# Mutating a helical minibinder against an algal peptidylprolyl isomerase

The starting design is a 72-residue, three-helix minibinder that lays its second helix across a peptidylprolyl isomerase from Prymnesiophyceae algae. Every structure and outcome here is computed, and none is measured.

Target sequence: MTLRLAATLLLAAEAGALSLGAQYNRRAALQLSSSLAATSFSLIAPSAVFADEVTTTASGLKYIEVKEGTGLQPKAGQTVSVHYTGWLDDFDSEKKFDSSYDRRKPLQFAVGTGRVIKGWDEGLLGMKVGGKRRLIIPSELGYGTKGAGGIIPPGATLYFDVELLAVL

Starting binder: EEETEEERERRLPRRERKAMRKMRELAKERGVDDEYVEDFRALLLMGLPRARENPELVDELYEFGKKIVESQ

Computed backbone of the complex, before any changes:
Amino acid sequence: MTLRLAATLLLAAEAGALSLGAQYNRRAALQLSSSLAATSFSLIAPSAVFADEVTTTASGLKYIEVKEGTGLQPKAGQTVSVHYTGWLDDFDSEKKFDSSYDRRKPLQFAVGTGRVIKGWDEGLLGMKVGGKRRLIIPSELGYGTKGAGGIIPPGATLYFDVELLAVL
Amino acid sequence: EEETEEERERRLPRRERKAMRKMRELAKERGVDDEYVEDFRALLLMGLPRARENPELVDELYEFGKKIVESQ
Repeated sequence: MTLRLAATLLLAAEAGALSLGAQYNRRAALQLSSSLAATSFSLIAPSAVFADEVTTTASGLKYIEVKEGTGLQPKAGQTVSVHYTGWLDDFDSEKKFDSSYDRRKPLQFAVGTGRVIKGWDEGLLGMKVGGKRRLIIPSELGYGTKGAGGIIPPGATLYFDVELLAVL
Repeated sequence: EEETEEERERRLPRRERKAMRKMRELAKERGVDDEYVEDFRALLLMGLPRARENPELVDELYEFGKKIVESQ
């Protein structure tokens, strides 16, 4: 039996999504090393590359890295260009409150300088251009107990899709 | 149930509403698309909790938006 049966483990990584939902991470499971059984070990996708993993930072910001960018990472004070959609109840829910896509123009602002809600300053500073994140922003990092004039209720958790388009 | 954009604008604090009127007048004078005014409203909304702590931020955001409009 050749070590090409270890390639069955690679295909089983795609079918092995049955065990956990890892089926969504087929690209991370795709390994093409043609060497022996050690190839099978190098082809095991680390769970840390799964796009649906929720990260919680020390501030309480939560995010899902949907796509890691390959471009510049912004520094505080730099102007960024960002596309976004925001919801009150959950991602993709009926309670969309804003979207730059509806205006067909990205939002531009100096990141990390206290010009946007805290969850955005933190969440975007950790991105690279070309990246996409889903941010889950507790009210302490958003609009707090006061909300925003009938648009954002008091105490609301915010759900944002964000795409970092550029550092200007 | 959801408010119109104009109704939402009227619920903004006074300093933000004044900045919106100034930006709308500037956009009209420069003949630029209403999208720039809408982008500025989104920026004011996104910065609203920060402006509560530092009201001068509204003027800073206005000058930022003005530079964008004037570069068109």

The binder's Met46 sits in a hydrophobic pocket, with Leu45, Pro49 and Arg50 around it. Acidic residues earlier in that helix face the target's Arg103 and Lys105, while the third helix runs past the target's Arg115.

Each design is made from and compared with the template, the best design so far. Mutated residues always belong to the binder, and their contact partners to the target.

## Glu38 to Val and Met46 to Gly

Glu38 rests against the target's Arg103. Met46 touches Tyr84, Val116, Ile117, Trp120 and Phe160, and forms a backbone hydrogen bond with Ile117. What happens with valine and glycine instead?

The design is far inferior by the score, with no reliable pose. Glycine would leave the pocket empty, a likely cause, though valine may contribute.

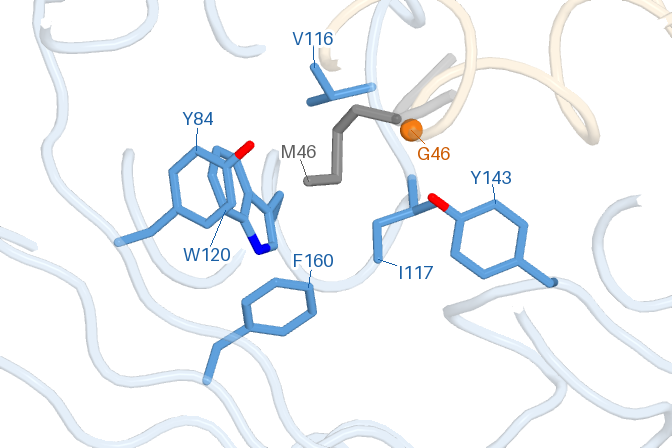
Met46 to Gly, overlaid on the template's pose near target Trp120 and Phe160, with the old side chain gray, the new residue orange and the target blue. Each close-up shows one of several predicted models, with close polar atoms joined by dashes; the text follows the consensus of the predictions, so the two can differ.

## Glu35 to Gly and Leu43 to Pro

Glu35 grazes the target's Arg103 and Lys105, and Leu43 brushes Leu107, Gln108, Phe109 and Val116. How do glycine and proline fare at such light contacts?

The score falls a long way, and no convincing complex emerges. Both residues tend to destabilize helices, so the pair may disrupt the one carrying Met46.

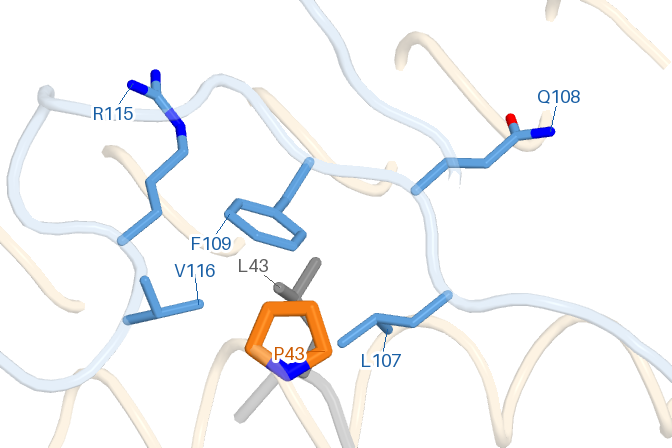
Leu43 to Pro beside target Leu107, Phe109 and Val116.

## Tyr36 to Glu and Ala42 to Met

Tyr36 leans on the target's Lys105, while Ala42 just reaches Tyr84, Asp98, Arg103 and Leu107. What do an acid and a longer side chain bring?

They give an inferior design by the score, although Glu36 forms a salt bridge with Lys105 and Met42 meets Asp98. Methionine may be too bulky for this partly polar spot, but the mutations cannot be judged separately.

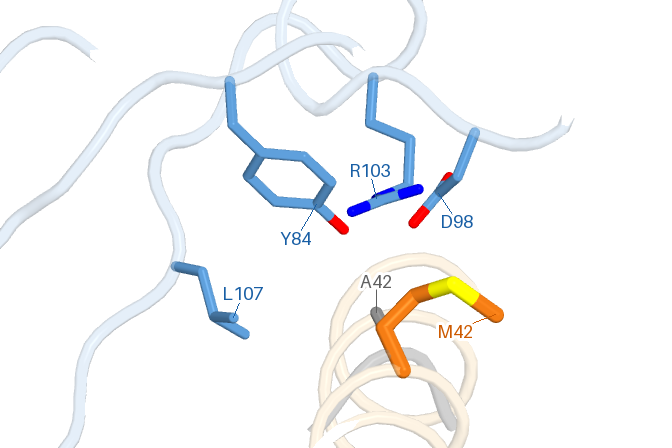
Ala42 to Met near target Tyr84, Asp98 and Arg103.

## Arg50 to Ile and Phe64 to His

Arg50 lies against the target's Gly114 and Lys118, hydrogen-bonds to the Val116 backbone and pairs with Asp121. Phe64 covers Thr79, Gln108 and Phe109. How do isoleucine and histidine compare?

By the score they are much inferior, and the binder shifts. Ile50 touches Gly114, Arg115 and Val116 but cannot make arginine's polar bonds, and His64 finds no lasting partner. Both losses probably matter.

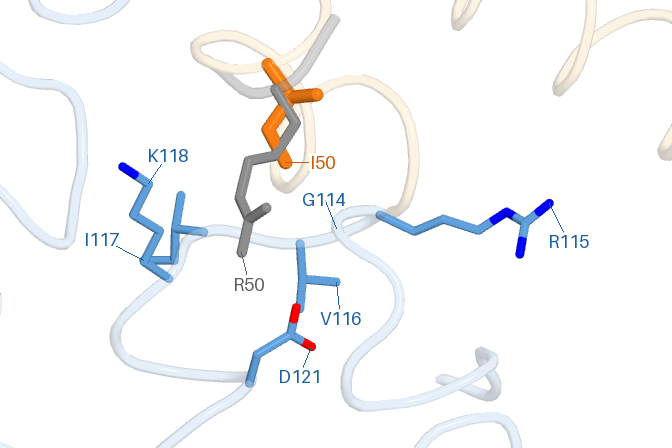
Arg50 to Ile with target Gly114, Val116 and Asp121.

## Leu61 to Arg and Phe64 to Gln

Leu61 sits against the target's Arg115, and Phe64 against Thr79, Gln108 and Phe109. What if both turn polar?

The result scores as inferior. Arg61 still touches Arg115 and hydrogen-bonds to the Gly114 backbone, while Gln64 bonds to Arg115. These bonds apparently do not repay the lost packing of Phe64 and of the binder's Leu57, which leaves Arg115.

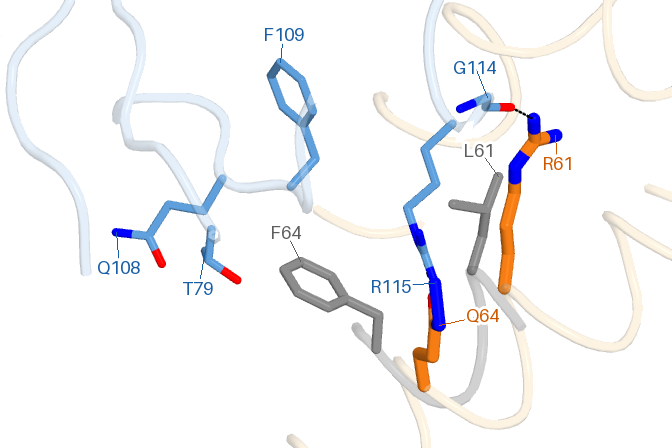
Leu61 to Arg and Phe64 to Gln around target Phe109, Gly114 and Arg115.

## Met46 to Glu

Met46 occupies the pocket lined by the target's Tyr84, Trp120 and Phe160. How does a similarly sized acid do?

This single mutation is far inferior by the score and leaves no dependable pose. Burying a charge among aromatic rings means stripping away its water, which probably costs too much.

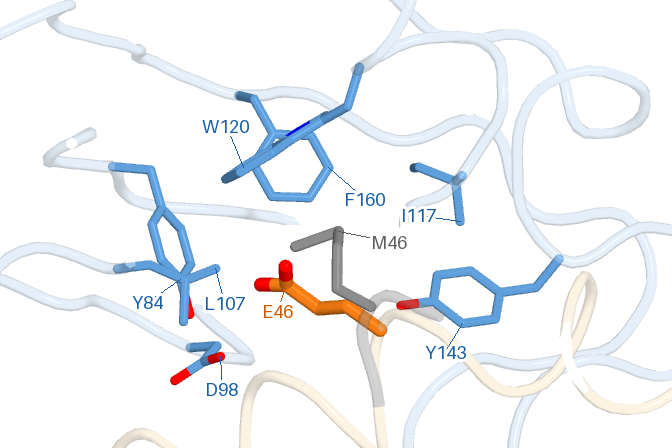
Met46 to Glu, overlaid on the template's pose among target Tyr84, Trp120 and Phe160.

## Arg8 to Trp and Pro49 to Asp

Arg8 hydrogen-bonds to the backbone of the target's Phe97, and Pro49 nestles against Ile117 and Tyr143. What follows from tryptophan and aspartate here?

A large drop in the score follows, and the placement becomes uncertain. Aspartate probably suits proline's snug, nonpolar site poorly, though the change at position 8 could also be responsible.

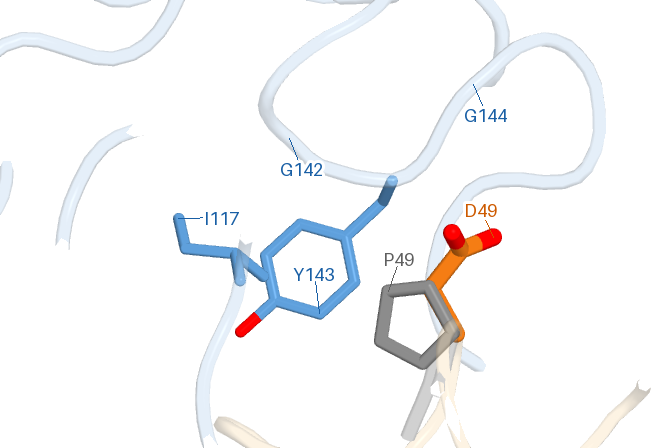
Pro49 to Asp beside target Ile117 and Tyr143.

## Glu1 to Met and Leu61 to Phe

Glu1 has no regular partner, and Leu61 touches the target's Arg115. Do methionine and an aromatic ring make a difference?

The score rates this design inferior. Met1 stays free and Phe61 still meets Arg115, so the contacts offer no explanation.

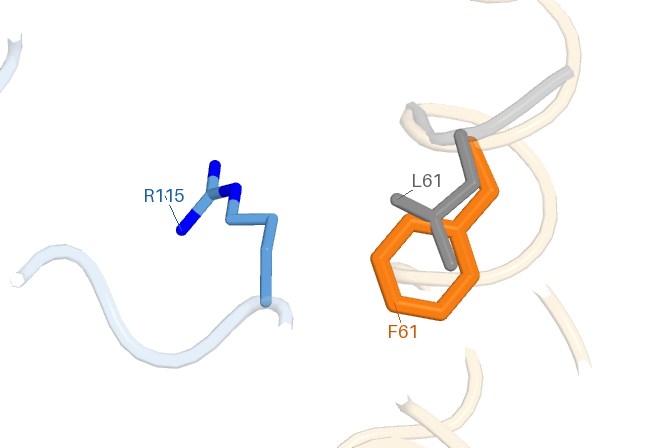
Leu61 to Phe next to target Arg115.

## Met46 to Leu and Arg50 to Tyr

Met46 fills the pocket, and Arg50 bonds to the target's Val116 and Asp121. Where do leucine and tyrosine leave the design?

It ends up inferior by the score. Leu46 keeps Val116, Trp120 and the backbone bond to Ile117, but no longer reaches Tyr84 or Phe160. Tyr50 touches only Gly114. A less complete pocket fit and missing polar bonds are both plausible causes.

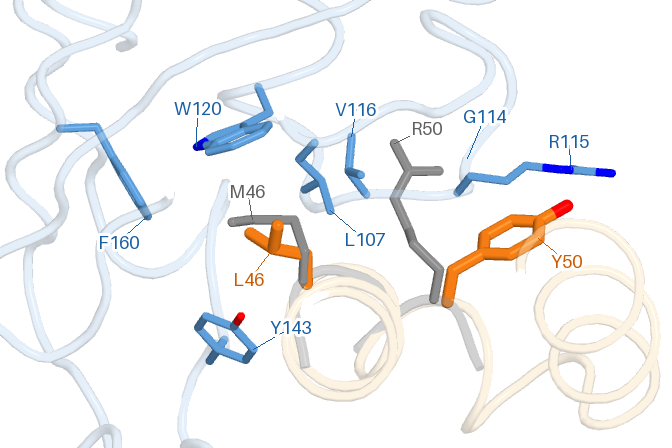
Met46 to Leu and Arg50 to Tyr near target Gly114, Val116 and Trp120.

## Tyr36 to Phe and Phe64 to Met

Tyr36 contacts the target's Lys105, and Phe64 spans Thr79, Gln108 and Phe109. Are these conservative swaps felt?

Yes, the pair is inferior by the score. The pose moves, neither new residue holds a contact, and the binder's Leu61 leaves Arg115. Phenylalanine's broad ring may help seat the third helix, though it is never changed alone.

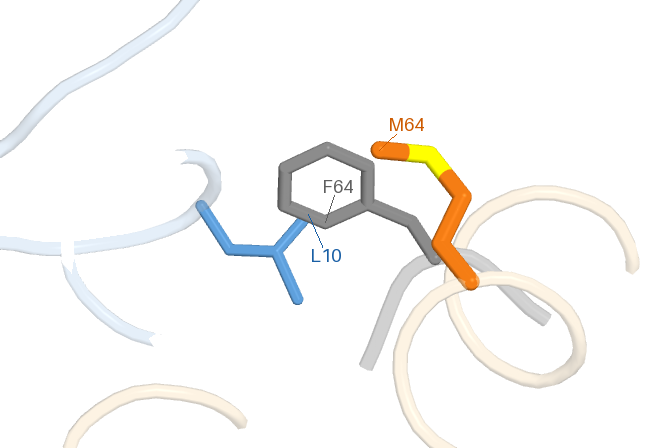
Phe64 to Met, with the old binder overlaid on the new pose and target Leu10 drawn.

## Glu35 to Asp and Asp39 to Asn

Glu35 skims the target's Arg103 and Lys105, while Asp39 forms a salt bridge with Arg103 and touches Lys105. What comes of shortening one acid and neutralizing the other?

The design is superior by the score and becomes the template. Asp35 settles against Arg103 and Lys105, Asn39 hydrogen-bonds to Arg103 and the Pro106 backbone, and the binder's Asp33 gains a salt bridge with Lys105. Unlike aspartate, asparagine can donate a hydrogen bond to a backbone carbonyl, which may help, but the credit belongs to the pair.

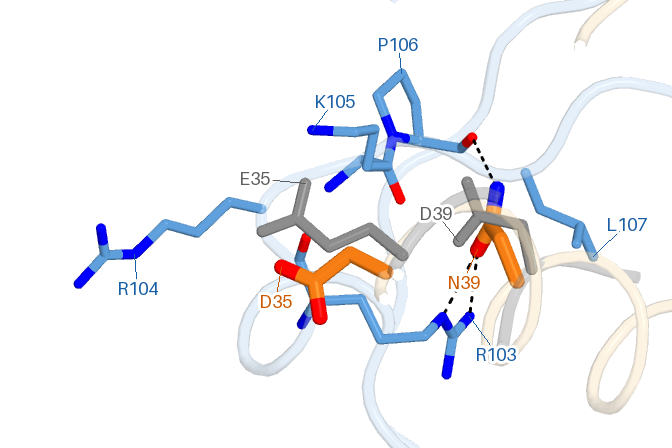
Glu35 to Asp and Asp39 to Asn along target Arg103, Lys105 and Pro106.

## Pro49 to Ile

Pro49 lies against the target's Ile117 and Tyr143. Is another nonpolar residue equivalent?

Isoleucine is far inferior by the score, with no trustworthy pose. Taken with the aspartate design, this suggests that proline's compact ring or backbone geometry matters beyond its hydrophobicity.

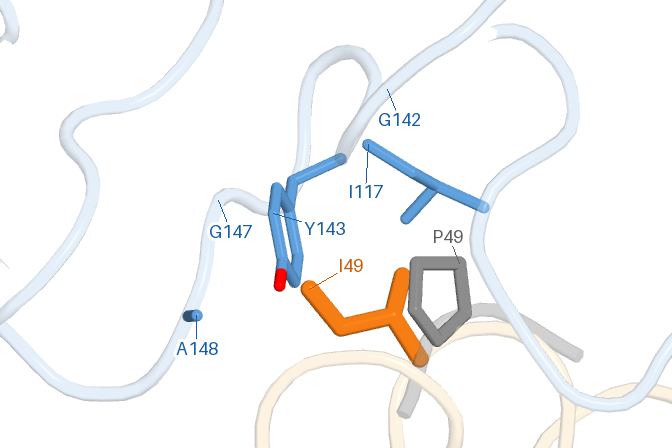
Pro49 to Ile, overlaid on the template's pose near target Ile117 and Tyr143.

## Glu1 to Met and Ala42 to Lys

Glu1 is free, and Ala42 sits just within reach of the target's Asp98 and Arg103. How do methionine and lysine play out?

The score marks them as greatly inferior. Met1 touches nothing. Lys42 pairs with Asp98 but crowds the positive Arg103, and the contacts recently gained by the binder's Asp33, Asp35 and Asn39 are partly undone. As with Met42, a long side chain seems ill-suited here.

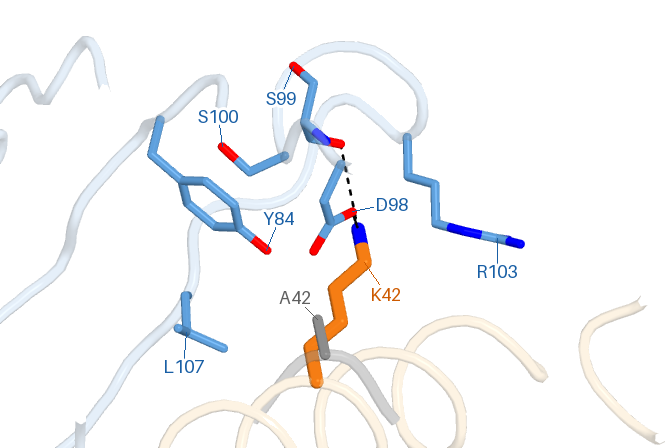
Ala42 to Lys with target Asp98 and Arg103.

## Leu45 to Phe

Leu45 touches the target's Ile151 and makes a backbone hydrogen bond to Tyr143. What does a larger ring do?

Phenylalanine proves superior by the score and joins the template. It keeps both contacts and adds packing against Tyr143, Ala148 and Ile152, probably covering hydrophobic surface that leucine leaves open.

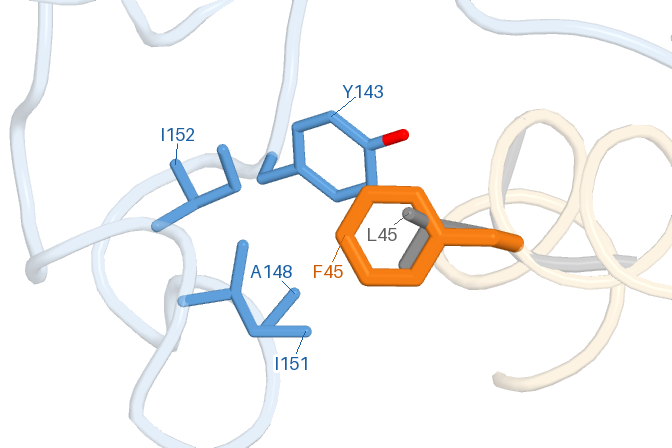
Leu45 to Phe among target Tyr143, Ala148, Ile151 and Ile152.

## Pro13 to Ala and Glu16 to Met

Both positions lie in the first helix, without steady target contacts. Does mutating them register?

It does: the score ranks the design superior, and both mutations carry forward. Neither new residue touches the target, but the binder's Glu5 gains a salt bridge with Lys146 and Phe45 reaches Phe97, while Arg11 lets go of Gly149 and Ile151. Removing proline may let the helix reseat, though that effect is not isolated.

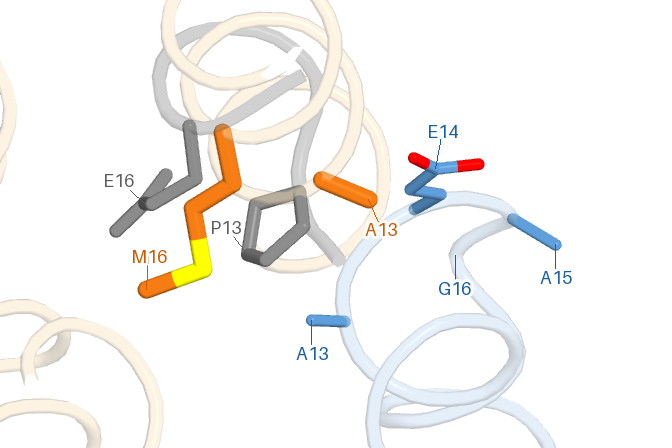
Pro13 to Ala and Glu16 to Met, with the old binder overlaid on the new pose and target Ala13 to Gly16 drawn.

## Arg17 to Asp and Leu43 to Phe

Arg17 has no target partner, and Leu43 now rests on the target's Leu107. What about a charge reversal plus a ring?

The score is about level, so the template stays. Asp17 remains free, and Phe43 adds a contact with Phe109 to no evident benefit.

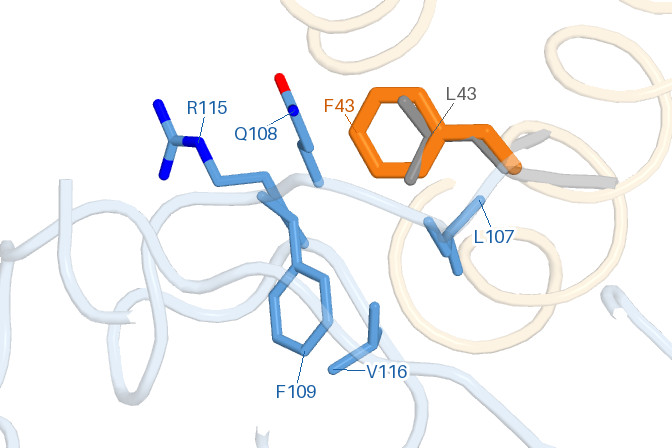
Leu43 to Phe near target Leu107 and Phe109.

## Ala13 to Val and Leu43 to Met

Ala13 makes no contact, while Leu43 meets the target's Leu107. How do valine and methionine measure up?

They roughly tie with the template, which is kept. Val13 is free and Met43 only grazes Leu107 and Gln108. Position 43 seems to accept various hydrophobic residues that suit a helix.

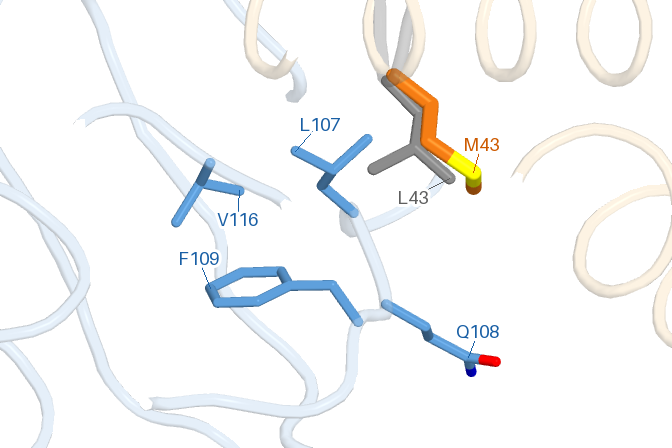
Leu43 to Met near target Leu107 and Gln108.

## Arg17 to Lys and Arg41 to Ala

Neither arginine holds on to the target. Does replacing them matter?

The score is essentially unchanged, and the template stands. The replacements also lack partners, consistent with both sites being peripheral.

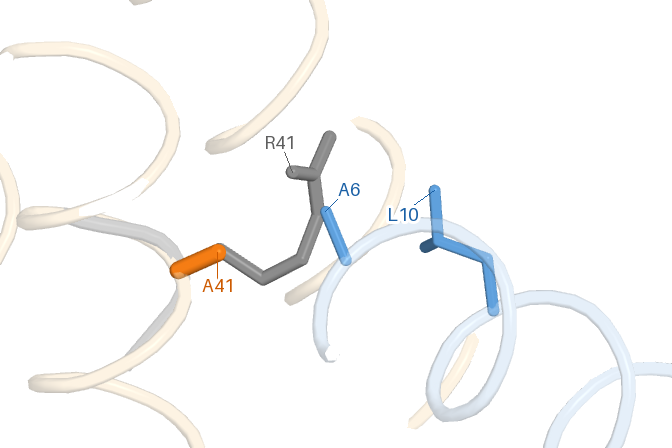
Arg41 to Ala, with target Ala6 and Leu10 drawn.

## Glu38 to Gly and Leu61 to Arg

Glu38 lies against the target's Arg103, and Leu61 against Arg115. What is the effect of glycine and arginine?

By the score, this design is inferior. Gly38 hardly reaches Arg103, Arg61 places a positive charge beside Arg115, and the binder's Leu48 loses a contact with Tyr143. Lost packing and repulsion may both contribute.

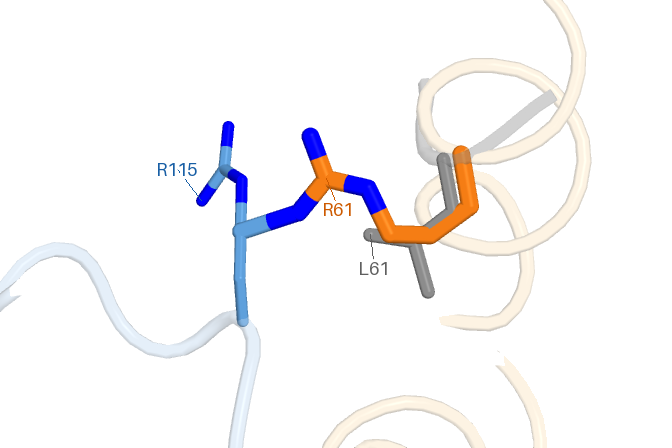
Leu61 to Arg beside target Arg115.

## The best design

The best design carries Pro13 to Ala, Glu16 to Met, Glu35 to Asp, Asp39 to Asn and Leu45 to Phe. It is far superior to the start by the score, and its interface is predicted with confidence.

Final binder: EEETEEERERRLARRMRKAMRKMRELAKERGVDDDYVENFRALLFMGLPRARENPELVDELYEFGKKIVESQ

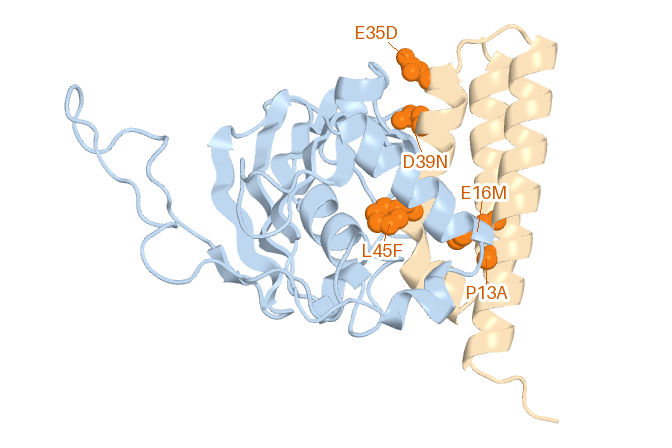
The final complex, with the target pale blue, the binder pale orange and side chains that differ from the start as orange spheres.

## What this target wants

The predictions favor a hydrophobic center on the binder's second helix: methionine at 46 in the target's Trp120 pocket, proline at 49 against Ile117 and Tyr143, and phenylalanine at 45 across Tyr143, Ala148 and Ile152. Single mutations support all three.

Evidence for the rim comes from paired mutations. It favors the binder's Arg50 for the target's Val116 and Asp121, and Asp35 with Asn39 for the basic stretch from Arg103 to Lys105. On the third helix, it favors Leu61 against the target's Arg115 and Phe64 against Thr79, Gln108 and Phe109. Ala13 with Met16 appears to help indirectly, while binder positions 17, 41 and 43 allow some variety.

The predictions argue against emptying the pocket or burying a charge in it, replacing Pro49, lengthening Ala42, adding glycine or proline to the second helix, and placing positive charges beside the target's arginines.